The target was small ribosomal subunit protein uS4 from an archaeon, a protein that binds ribosomal RNA; the stretch used may be only one of its domains. The binder was a minibinder of 87 residues. Every structure, contact and ranking described here was computed, and none was measured in the laboratory.

Target sequence: MGDPRRLKKKFKSPNKLWDKTRLEEELRLIGEYGLRNKREIWRHKTYLSRIRQQGREIQAAPPQMQQEAIVNLIGRLHRLGILEDGQDTIDDVLNLKINHICNRRLQTFVYRKGLARSVNQARQLIVHKHVAIDGQVVDSPSHLVRKTEENLIDFAPGSPFHDPEHPLRQDNMDLVSNQDESSQESEATDE

Starting binder: QSEIADYFRFLIRKLQKNGFIDDADSRFLRRLLDLYAAQSGDEDAGGDDDGAAFIRFALRMLFSMLELFRFLREFARDDFRRRRRRR

This is the structural model for those sequences.
């Protein structure tokens, strides 16, 4: 039986027609980082916007307060890894792009460190509690990895993938089977 | 003025104890309070309006940090808790 209820109000957000350029950028980000939907993009954009706003507020502060506030903001962004080494000015904060946030996602780290062959596989590994930071399971793909956590990312101790001989960690999975297996008695692929 | 600063110190300690701000954030906010106290100790310098602006800036920074911290928590939680249980 079809649900007779009317859709929720489609105009909750402003009547923004989909700008072709914006839509293409959002689809590229979803594909590049394995995001679930546009809401994840919006949350990261909002977070970035608030970081940049804090930077502008500091620029408008009396000079005596600015130096301590600059050190604090930049220090926090370095601890989060959002600012890279050598980026030490408010201009660097104001020039941040959404990629700087997305690059800090646990999902991105799991993929780029080679624990997963794709961003989508990385997301599944995390959601199913196969990934840990410093031995503590983290099951959120959106978790922002701190600078000190980068080298502590590994498969969770209770996960079958913790075994280095697991088929997913071996280069063999793609060669013997072109699908996303259920059982992994065969050797894994590393690509 | 002193009452406001004391409340702000209490809030910093409470937030740090509960893990909402780290040691670096706490040091920053305490340094802002120390700058305010130094101006208040030299009240003959005529910094009354400066003192109010300082407290407003410190409070604005605190609330901004708390908002950013809340986003970090929501990133970790919202990915898995958005789905309501369907029964």
């Amino acid at each position: 039986m079809g649900d007779p209820r009317r859709l929720k109000k489609k105009f909750k957000s402003p009547n923004k027609l989909w700008d072709k350029t914006r839509l293409e950028e959002e689809l590229r980000l979803i594909g590049e980082y394995g995001l679930r939907n546009k809401r994840e993009i919006w949350r990261h954009k909002t977070y970035l916007s608030r970081i940049r706003q804090q930077g502008r507020e500091i620029q408008a502060a009396p000079p005596q307060m600015q130096q301590e506030a600059i050190v604090n903001l930049i220090g926090r962004l370095h601890r989060l890894g959002i600012l890279e080494d050598g980026q030490d000015t408010i201009d660097d904060v104001l020039n941040l792009k959404i990629n700087h946030i997305c690059n800090r996602r646990l999902q991105t780290f799991v993929y780029r460190k080679g624990l997963a062959r794709s961003v989508n596989q990385a997301r599944q590994l995390i959601v199913h509690k196969h990934v840990a930071i410093d031995g503590q399971v983290v099951d959120s793909p959106s978790h922002l990895v701190r600078k000190t956590e980068e080298n502590l990312i590994d498969f969770a101790p209770g996960s079958p993938f913790h075994d280095p001989e697991h088929p997913l960690r071996q280069d063999n999975m793609d060669l013997v089977s072109n699908q996303d297996e259920s059982s992994q008695e065969s050797e894994a692929t590393d690509e | 003025q002193s009452e406001i600063a004391d409340y702000f110190r209490f809030l910093i300690r409470k937030l740090q104890k509960n893990g909402f701000i780290d040691d670096a954030d706490s040091r920053f906010l305490r340094r802002l309070l120390d700058l305010y106290a130094a101006q208040s100790g030299d009240e003959d310098a005529g910094g009354d309006d400066d003192g109010a602006a300082f407290i407003r800036f410190a409070l604005r920074m605190l609330f901004s940090m708390l908002e950013l911290f809340r986003f970090l928590r929501e990133f970790a939680r919202d990915d898995f808790r958005r789905r309501r249980r369907r029964r």

The site lay mostly on target helices, running from Arg39 through Tyr47, Arg50 and Gln54 to Glu57, then on through Met65, Glu68 and Ala69 to Arg76 and Arg79. Target loops added Ala61, Pro62 and the stretch from Asp139 to Leu144. It was a mixed surface, rich in arginine, with greasy patches around Tyr47 and Met65 and a few acidic residues, notably Glu57 and Glu68.

The starting binder met it with two helices. On helix 2, Asp25 made salt bridges to target Arg76 and Arg79, Phe28 lay against Glu68, Ala69 and Asn72, and Arg31 paired with Glu68. The long helix 3 carried the rest: Phe54, Phe57 and Met61 toward the Met65 end, Leu68, Phe71, Leu72 and Phe75 around Tyr47, and Asp78 and Asp79 near Arg43 and the Ser140 loop. This design was the first parent.

The first variant carried Leu72Phe, in helix 3 of the binder. It ranked lower than the parent, which was kept. Leu72 had sat against Tyr47 and Leu80 of the target. With phenylalanine there, the model gave no placement firm enough to read, so the new contacts are unknown. The bulkier ring may simply have been too large for the space leucine filled.

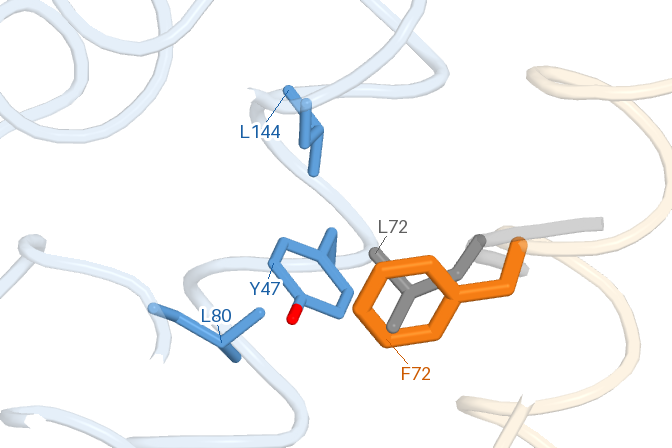
Close-up of Leu72Phe, with the old side chain in gray, the new one in orange and target residues Tyr47, Leu80 and Leu144 in blue. The close-ups each come from a single predicted structure, whose polar contacts are dashed; a bond that most other predictions lack is treated as absent in the text.

Next came Asp79Phe + Arg82Lys, both near the binder's C-terminal end. The pair came out behind in the prediction, and the parent stayed. Asp79 had hydrogen-bonded to target Ser140 and rested on Pro141, though close to the like-charged Glu40; Arg82 had no steady partner. The variant's own contacts could not be read with confidence. Replacing a charged, hydrogen-bonding side chain with a greasy one probably suited this polar loop poorly, but the two mutations were not separated.

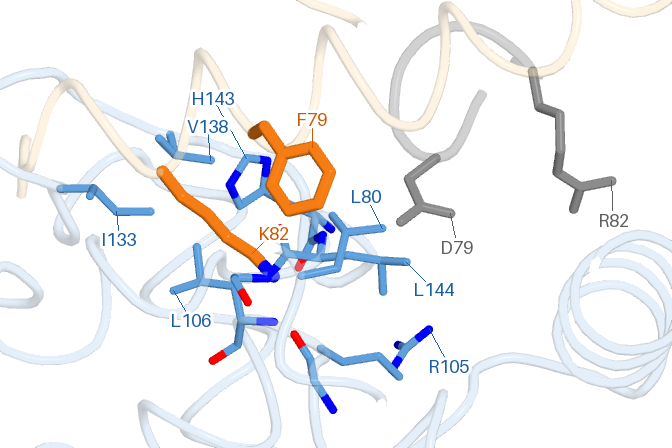
Close-up of Asp79Phe + Arg82Lys, laid onto the earlier design's pose, with target residues including Leu80, Arg104, Arg105 and Leu144.

Met61Gln + Phe71Ser changed two helix 3 positions. This variant was a better predicted binder and became the parent. Met61 had packed on target Gln54 and Ile58; Gln61 hydrogen-bonded to Gln54 instead. Phe71 had covered Thr46 and Tyr47, whereas Ser71 kept only Tyr47 and gained a hydrogen bond to Arg50. Nearby, binder Ser64 now touched Gln54 and hydrogen-bonded to Glu57, and the backbone of Glu67 bonded to Arg50. Polar side chains seem to have suited this polar stretch of the target, though the pair cannot be split into shares.

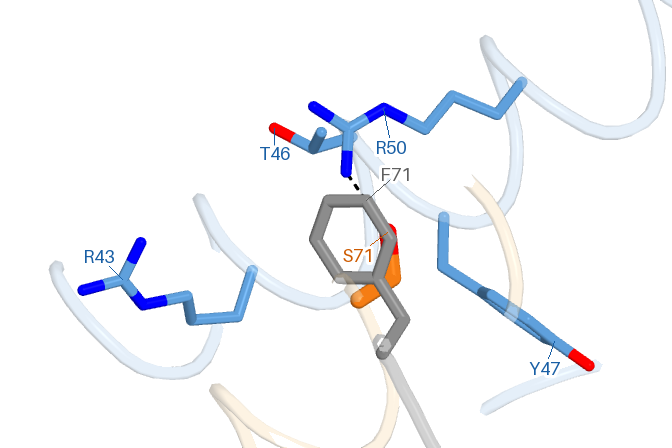
Close-up of Phe71Ser, with target residues Arg43, Thr46, Tyr47 and Arg50.

Arg60Ala was a single mutation in the middle of helix 3. It was predicted to be severely damaging, and the parent was retained. Arg60 had lain against target Glu57, its positive charge beside a negative one. Alanine is short and uncharged, and the model offered no dependable pose for it. Losing the charge that complemented Glu57 is a likely reason.

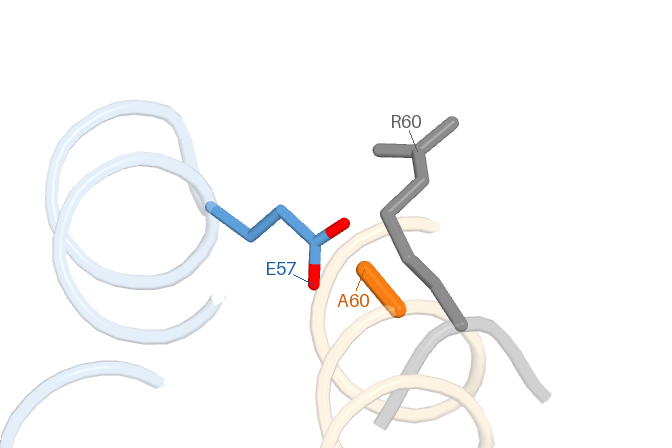
Close-up of Arg60Ala, laid onto the earlier design's pose, with target residue Glu57.

Arg31Glu + Arg70Leu followed, one mutation on helix 2 and one on helix 3. The variant ranked far lower, so the parent did not change. Arg31 had formed a salt bridge with target Glu68, while Arg70 had sat near the like-charged Arg50. No reliable contacts were returned for either new side chain. Glutamate at 31 would put a negative charge near the negative Glu68, a plausible source of trouble, but the effect of Arg70Leu was not isolated.

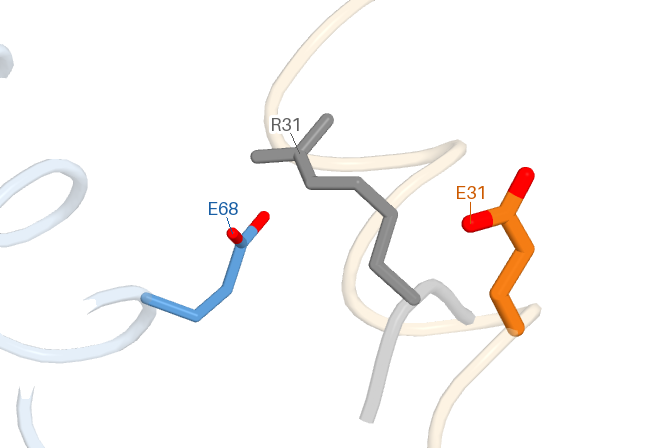
Close-up of Arg31Glu, laid onto the earlier design's pose, with target residue Glu68.

Arg60Gln returned to the position facing Glu57. It too was a much poorer predicted binder than the parent, which stayed in place. Glutamine is longer than alanine and still polar, but it has no charge, and once more the pose was too uncertain to read. With both neutral replacements falling so far, the positive charge of arginine appears to be what mattered beside Glu57.

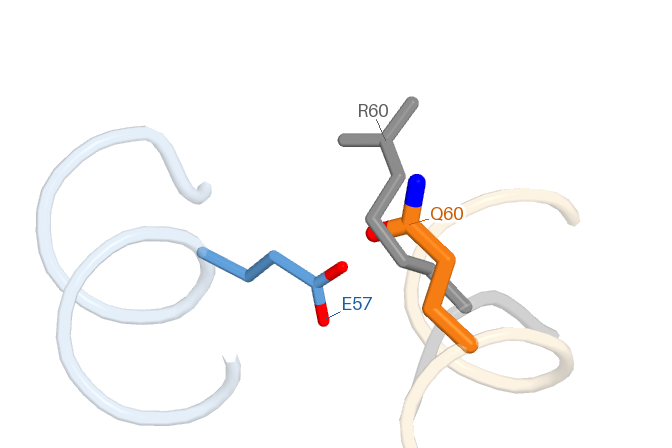
Close-up of Arg60Gln, with target residue Glu57.

Asp78Asn changed a helix 3 residue near the target's arginines. The prediction put it far behind, and the parent was kept. Asp78 had made a salt bridge to Arg43 and lain against Arg39. Asparagine is almost the same size but neutral, so it cannot form that salt bridge; its actual contacts were not resolved. The lost negative charge is the simplest explanation.

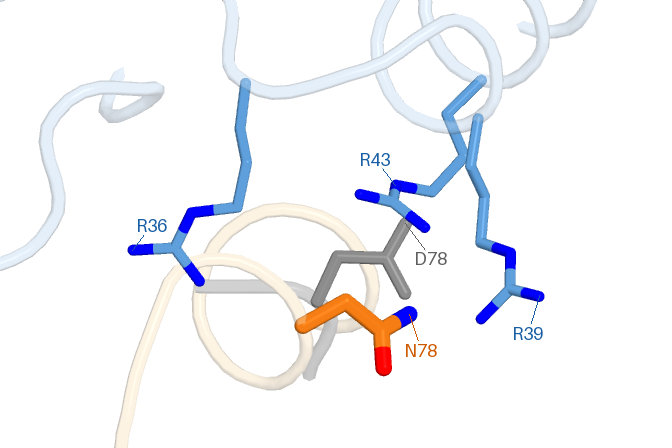
Close-up of Asp78Asn, with target residues Arg36, Arg39 and Arg43.

Leu68Ile was a subtle swap between two greasy side chains of equal size. The variant came out ahead and became the parent. Leu68 had packed on target Tyr47, Arg50 and Ile51; Ile68 held all three and added Gln54. Binder Ser71 lost its hydrogen bond to Arg50 along the way. The differently branched side chain probably fitted this patch a little more fully.

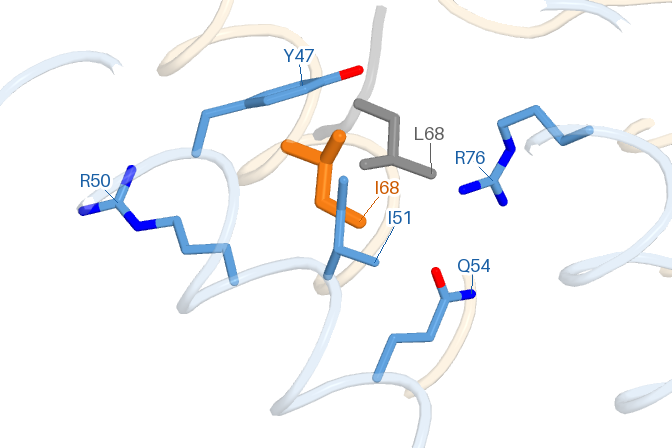
Close-up of Leu68Ile, with target residues Tyr47, Arg50, Ile51, Gln54 and Arg76.

Phe28Leu + Ile68Leu + Ser71Ile combined a helix 2 mutation with two on helix 3. It was predicted to bind much worse, and the parent carried on. Leu28 found no steady partner where Phe28 had covered Glu68, Ala69 and Asn72. Leu68 gave up Ile51 and Gln54, while Ile71 reached Thr46, Tyr47 and Arg50. The whole pose shifted, and the salt bridge from binder Asp78 to Arg43 disappeared, as did Phe75's contact with Ile101. That broken charge pair may have contributed, but no single mutation can be blamed.

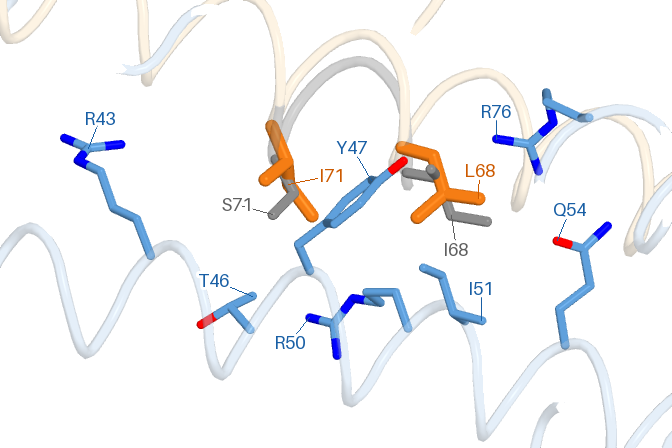
Close-up of Ile68Leu and Ser71Ile, with target residues including Arg43, Tyr47, Arg50 and Gln54.

Asp25Pro + Glu67Lys + Ser71Glu was another triple. It ranked far below the parent, which remained. Asp25 had hydrogen-bonded to target Asn72 and bridged to Arg76; Glu67 had bridged to Arg50, with a backbone hydrogen bond as well; Ser71 had rested on Tyr47. None of the replacements could be placed with confidence. Lysine at 67 would set like charges together at Arg50, one plausible fault among three unseparated changes.

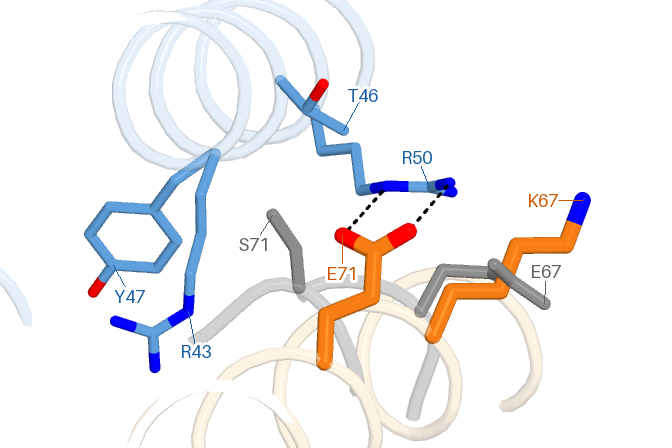
Close-up of Ser71Glu and Glu67Lys, with target residues Arg43, Thr46, Tyr47 and Arg50.

Phe28Leu + Leu32Phe + Phe75Leu rearranged greasy side chains on both helices. This variant was predicted to be advantageous and became the parent. Leu28 kept all of Phe28's contacts with Glu68, Ala69 and Asn72. Phe32 packed on Met65 and Ala69, where Leu32 had made only slight contact with Met65. Leu75 held Arg43, His44 and the backbone hydrogen bond to Ser142, but let go of Tyr47, Ile101 and Leu144. Binder Phe54 and Phe57 both gained Pro62, while Asp22 lost its bridge to Arg79 and Arg82 its contact with Arg36. The larger ring at 32 may have filled space near Met65, though the three mutations were only tested together.

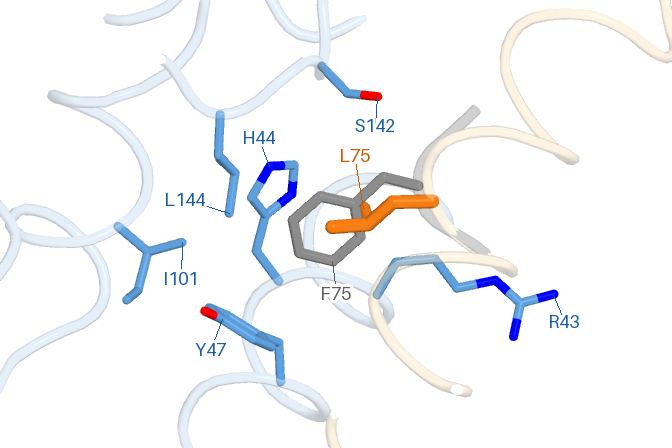
Close-up of Phe75Leu, with target residues Arg43, His44, Tyr47, Ile101, Ser142 and Leu144.

Ala53Glu sat near the start of helix 3. It was a poorer predicted binder, and the parent was unchanged. Ala53 had only grazed target Pro62; Glu53 packed against it properly. Elsewhere, binder Asp22 exchanged its salt bridge with Arg76 for one with Arg79. More contact did not help here, perhaps because a charged side chain gains little from a nonpolar proline.

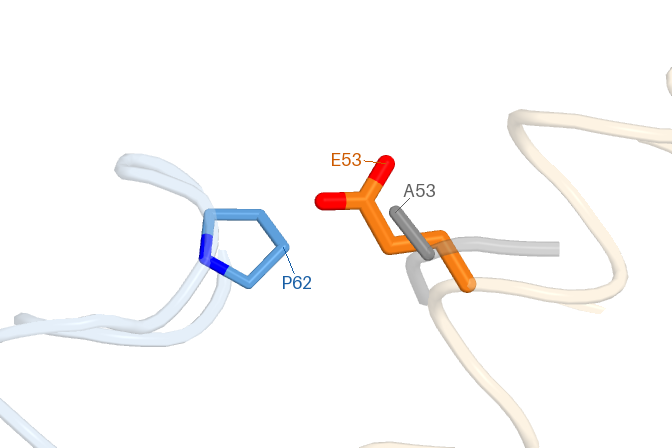
Close-up of Ala53Glu, with target residue Pro62.

Ala24Leu + Glu67Asn paired the start of helix 2 with the middle of helix 3. The result was a steep drop in the ranking, and the parent held. Leu24 packed on target Arg79, where Ala24 had made only faint contact with Asn72 and Arg79. Asn67 still touched Arg50 and made a backbone hydrogen bond to it, but the salt bridge was gone. Binder Asp22 and Asp25 also lost their links to Arg76 and Asn72, and Phe54 lost Gln64. Removing the negative charge beside Arg50 probably hurt, although Ala24Leu may have added to the damage.

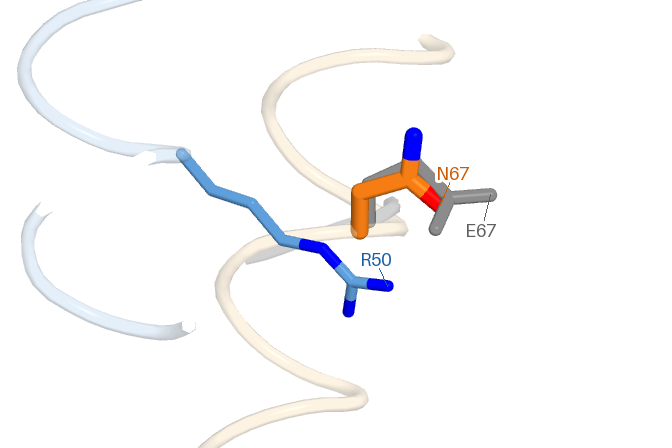
Close-up of Glu67Asn, with target residue Arg50.

Arg31Asn + Glu67Asn + Ser71Arg touched three polar positions at once. It was predicted to be highly damaging, leaving the parent as it was. Arg31 had bridged to target Glu68 and Glu67 to Arg50, while Ser71 had rested on Tyr47. The new contacts could not be trusted. Asparagine cannot replace either salt bridge, which fits the fall, but the share due to Ser71Arg is unknown.

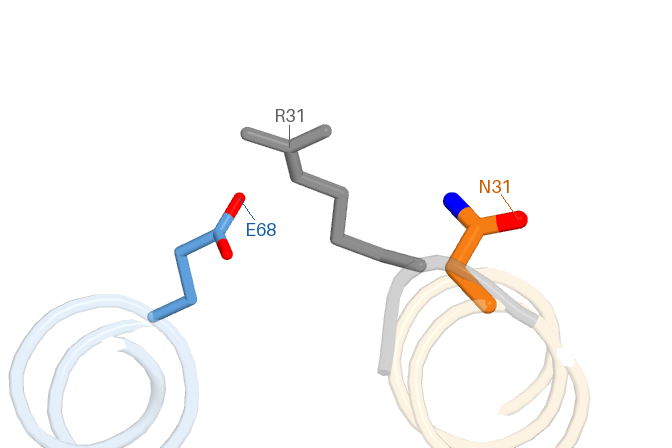
Close-up of Arg31Asn, laid onto the earlier design's pose, with target residue Glu68.

Ile68Val + Asp78Glu made two conservative changes on helix 3. Even so, the variant fell far behind, and the parent stayed. Ile68 had covered Tyr47, Arg50, Ile51 and Gln54 of the target, and Asp78 had bridged to Arg43. Neither replacement had a readable pose. Valine is smaller than isoleucine and glutamate longer than aspartate, so either could have disturbed a close fit; the data do not say which.

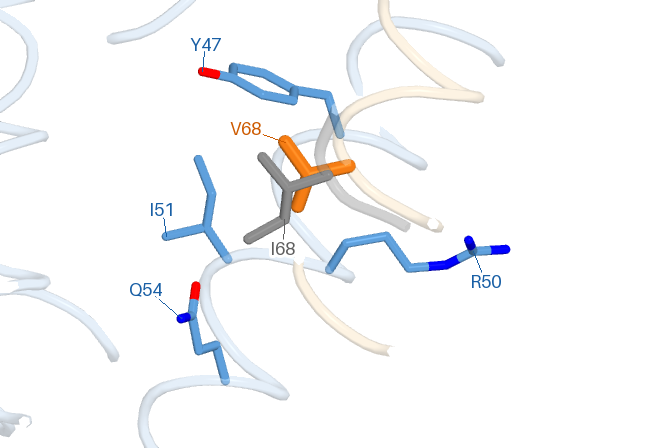
Close-up of Ile68Val, with target residues Tyr47, Arg50, Ile51 and Gln54.

Phe54Ile replaced an aromatic ring near the start of helix 3. It was predicted to bind better and became the parent. Phe54 had packed on target Pro62, Gln64 and Met65, and Ile54 kept only Met65. The contacts therefore do not explain the gain; they show only that the smaller greasy side chain was enough at this spot.

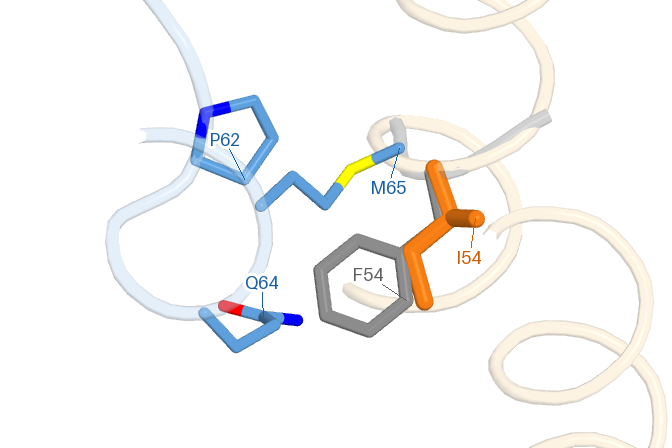
Close-up of Phe54Ile, with target residues Pro62, Gln64 and Met65.

Asp22Asn altered the loop just before helix 2. It ranked level with the parent, which was kept. Asp22 had bridged to target Arg76, whereas neutral Asn22 had no steady partner. Losing this salt bridge without any real change in rank suggests that it added little to the prediction.

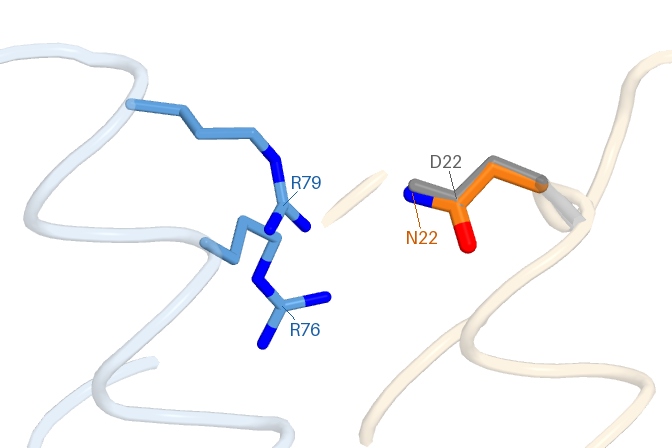
Close-up of Asp22Asn, with target residues Arg76 and Arg79.

The best design overall was thus the parent carrying Phe28Leu, Leu32Phe, Phe54Ile, Met61Gln, Leu68Ile, Phe71Ser and Phe75Leu. It ranked far higher than the starting binder, and its modelled interface was confident.

Final binder: QSEIADYFRFLIRKLQKNGFIDDADSRLLRRFLDLYAAQSGDEDAGGDDDGAAIIRFALRQLFSMLEIFRSLRELARDDFRRRRRRR

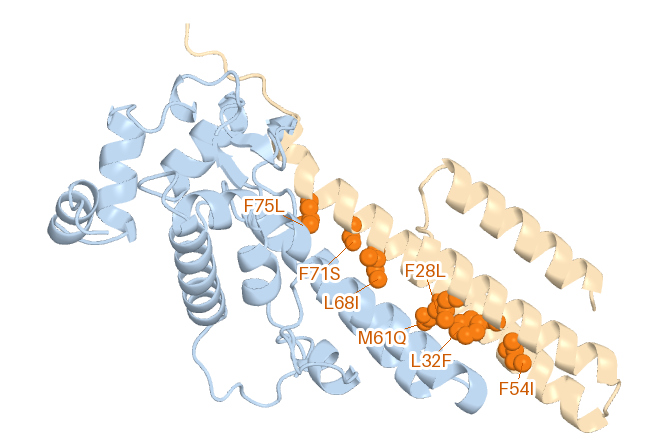
The whole final complex, with the target in pale blue, the binder in pale orange and the side chains that differ from the start shown as orange spheres.

Taken together, the predictions favor a binder that matches this target's charges and fills its greasy patches without excess bulk. The clearest need was a positive side chain at binder position 60, beside target Glu57: both neutral substitutes fell far. An acid at 78, facing Arg43, was nearly as clear, with aspartate favored; glutamate was tried only alongside another mutation. Glutamate at 67 for Arg50 and arginine at 31 for Glu68 looked valuable too, but every change there came in company. The bridge from position 22 seemed dispensable.

Among the greasy positions, 68 favored isoleucine over leucine against Tyr47, Arg50, Ile51 and Gln54, and 72 favored leucine over phenylalanine. Isoleucine at 54 did better than phenylalanine near Met65. Leucine at 28 and 75 with phenylalanine at 32 worked as a set, as did glutamine at 61 with serine at 71, next to Gln54 and Tyr47. What to avoid, on this evidence, is neutralizing or reversing the paired charges, placing a charge against Pro62, and assuming that more contact means a better predicted binder.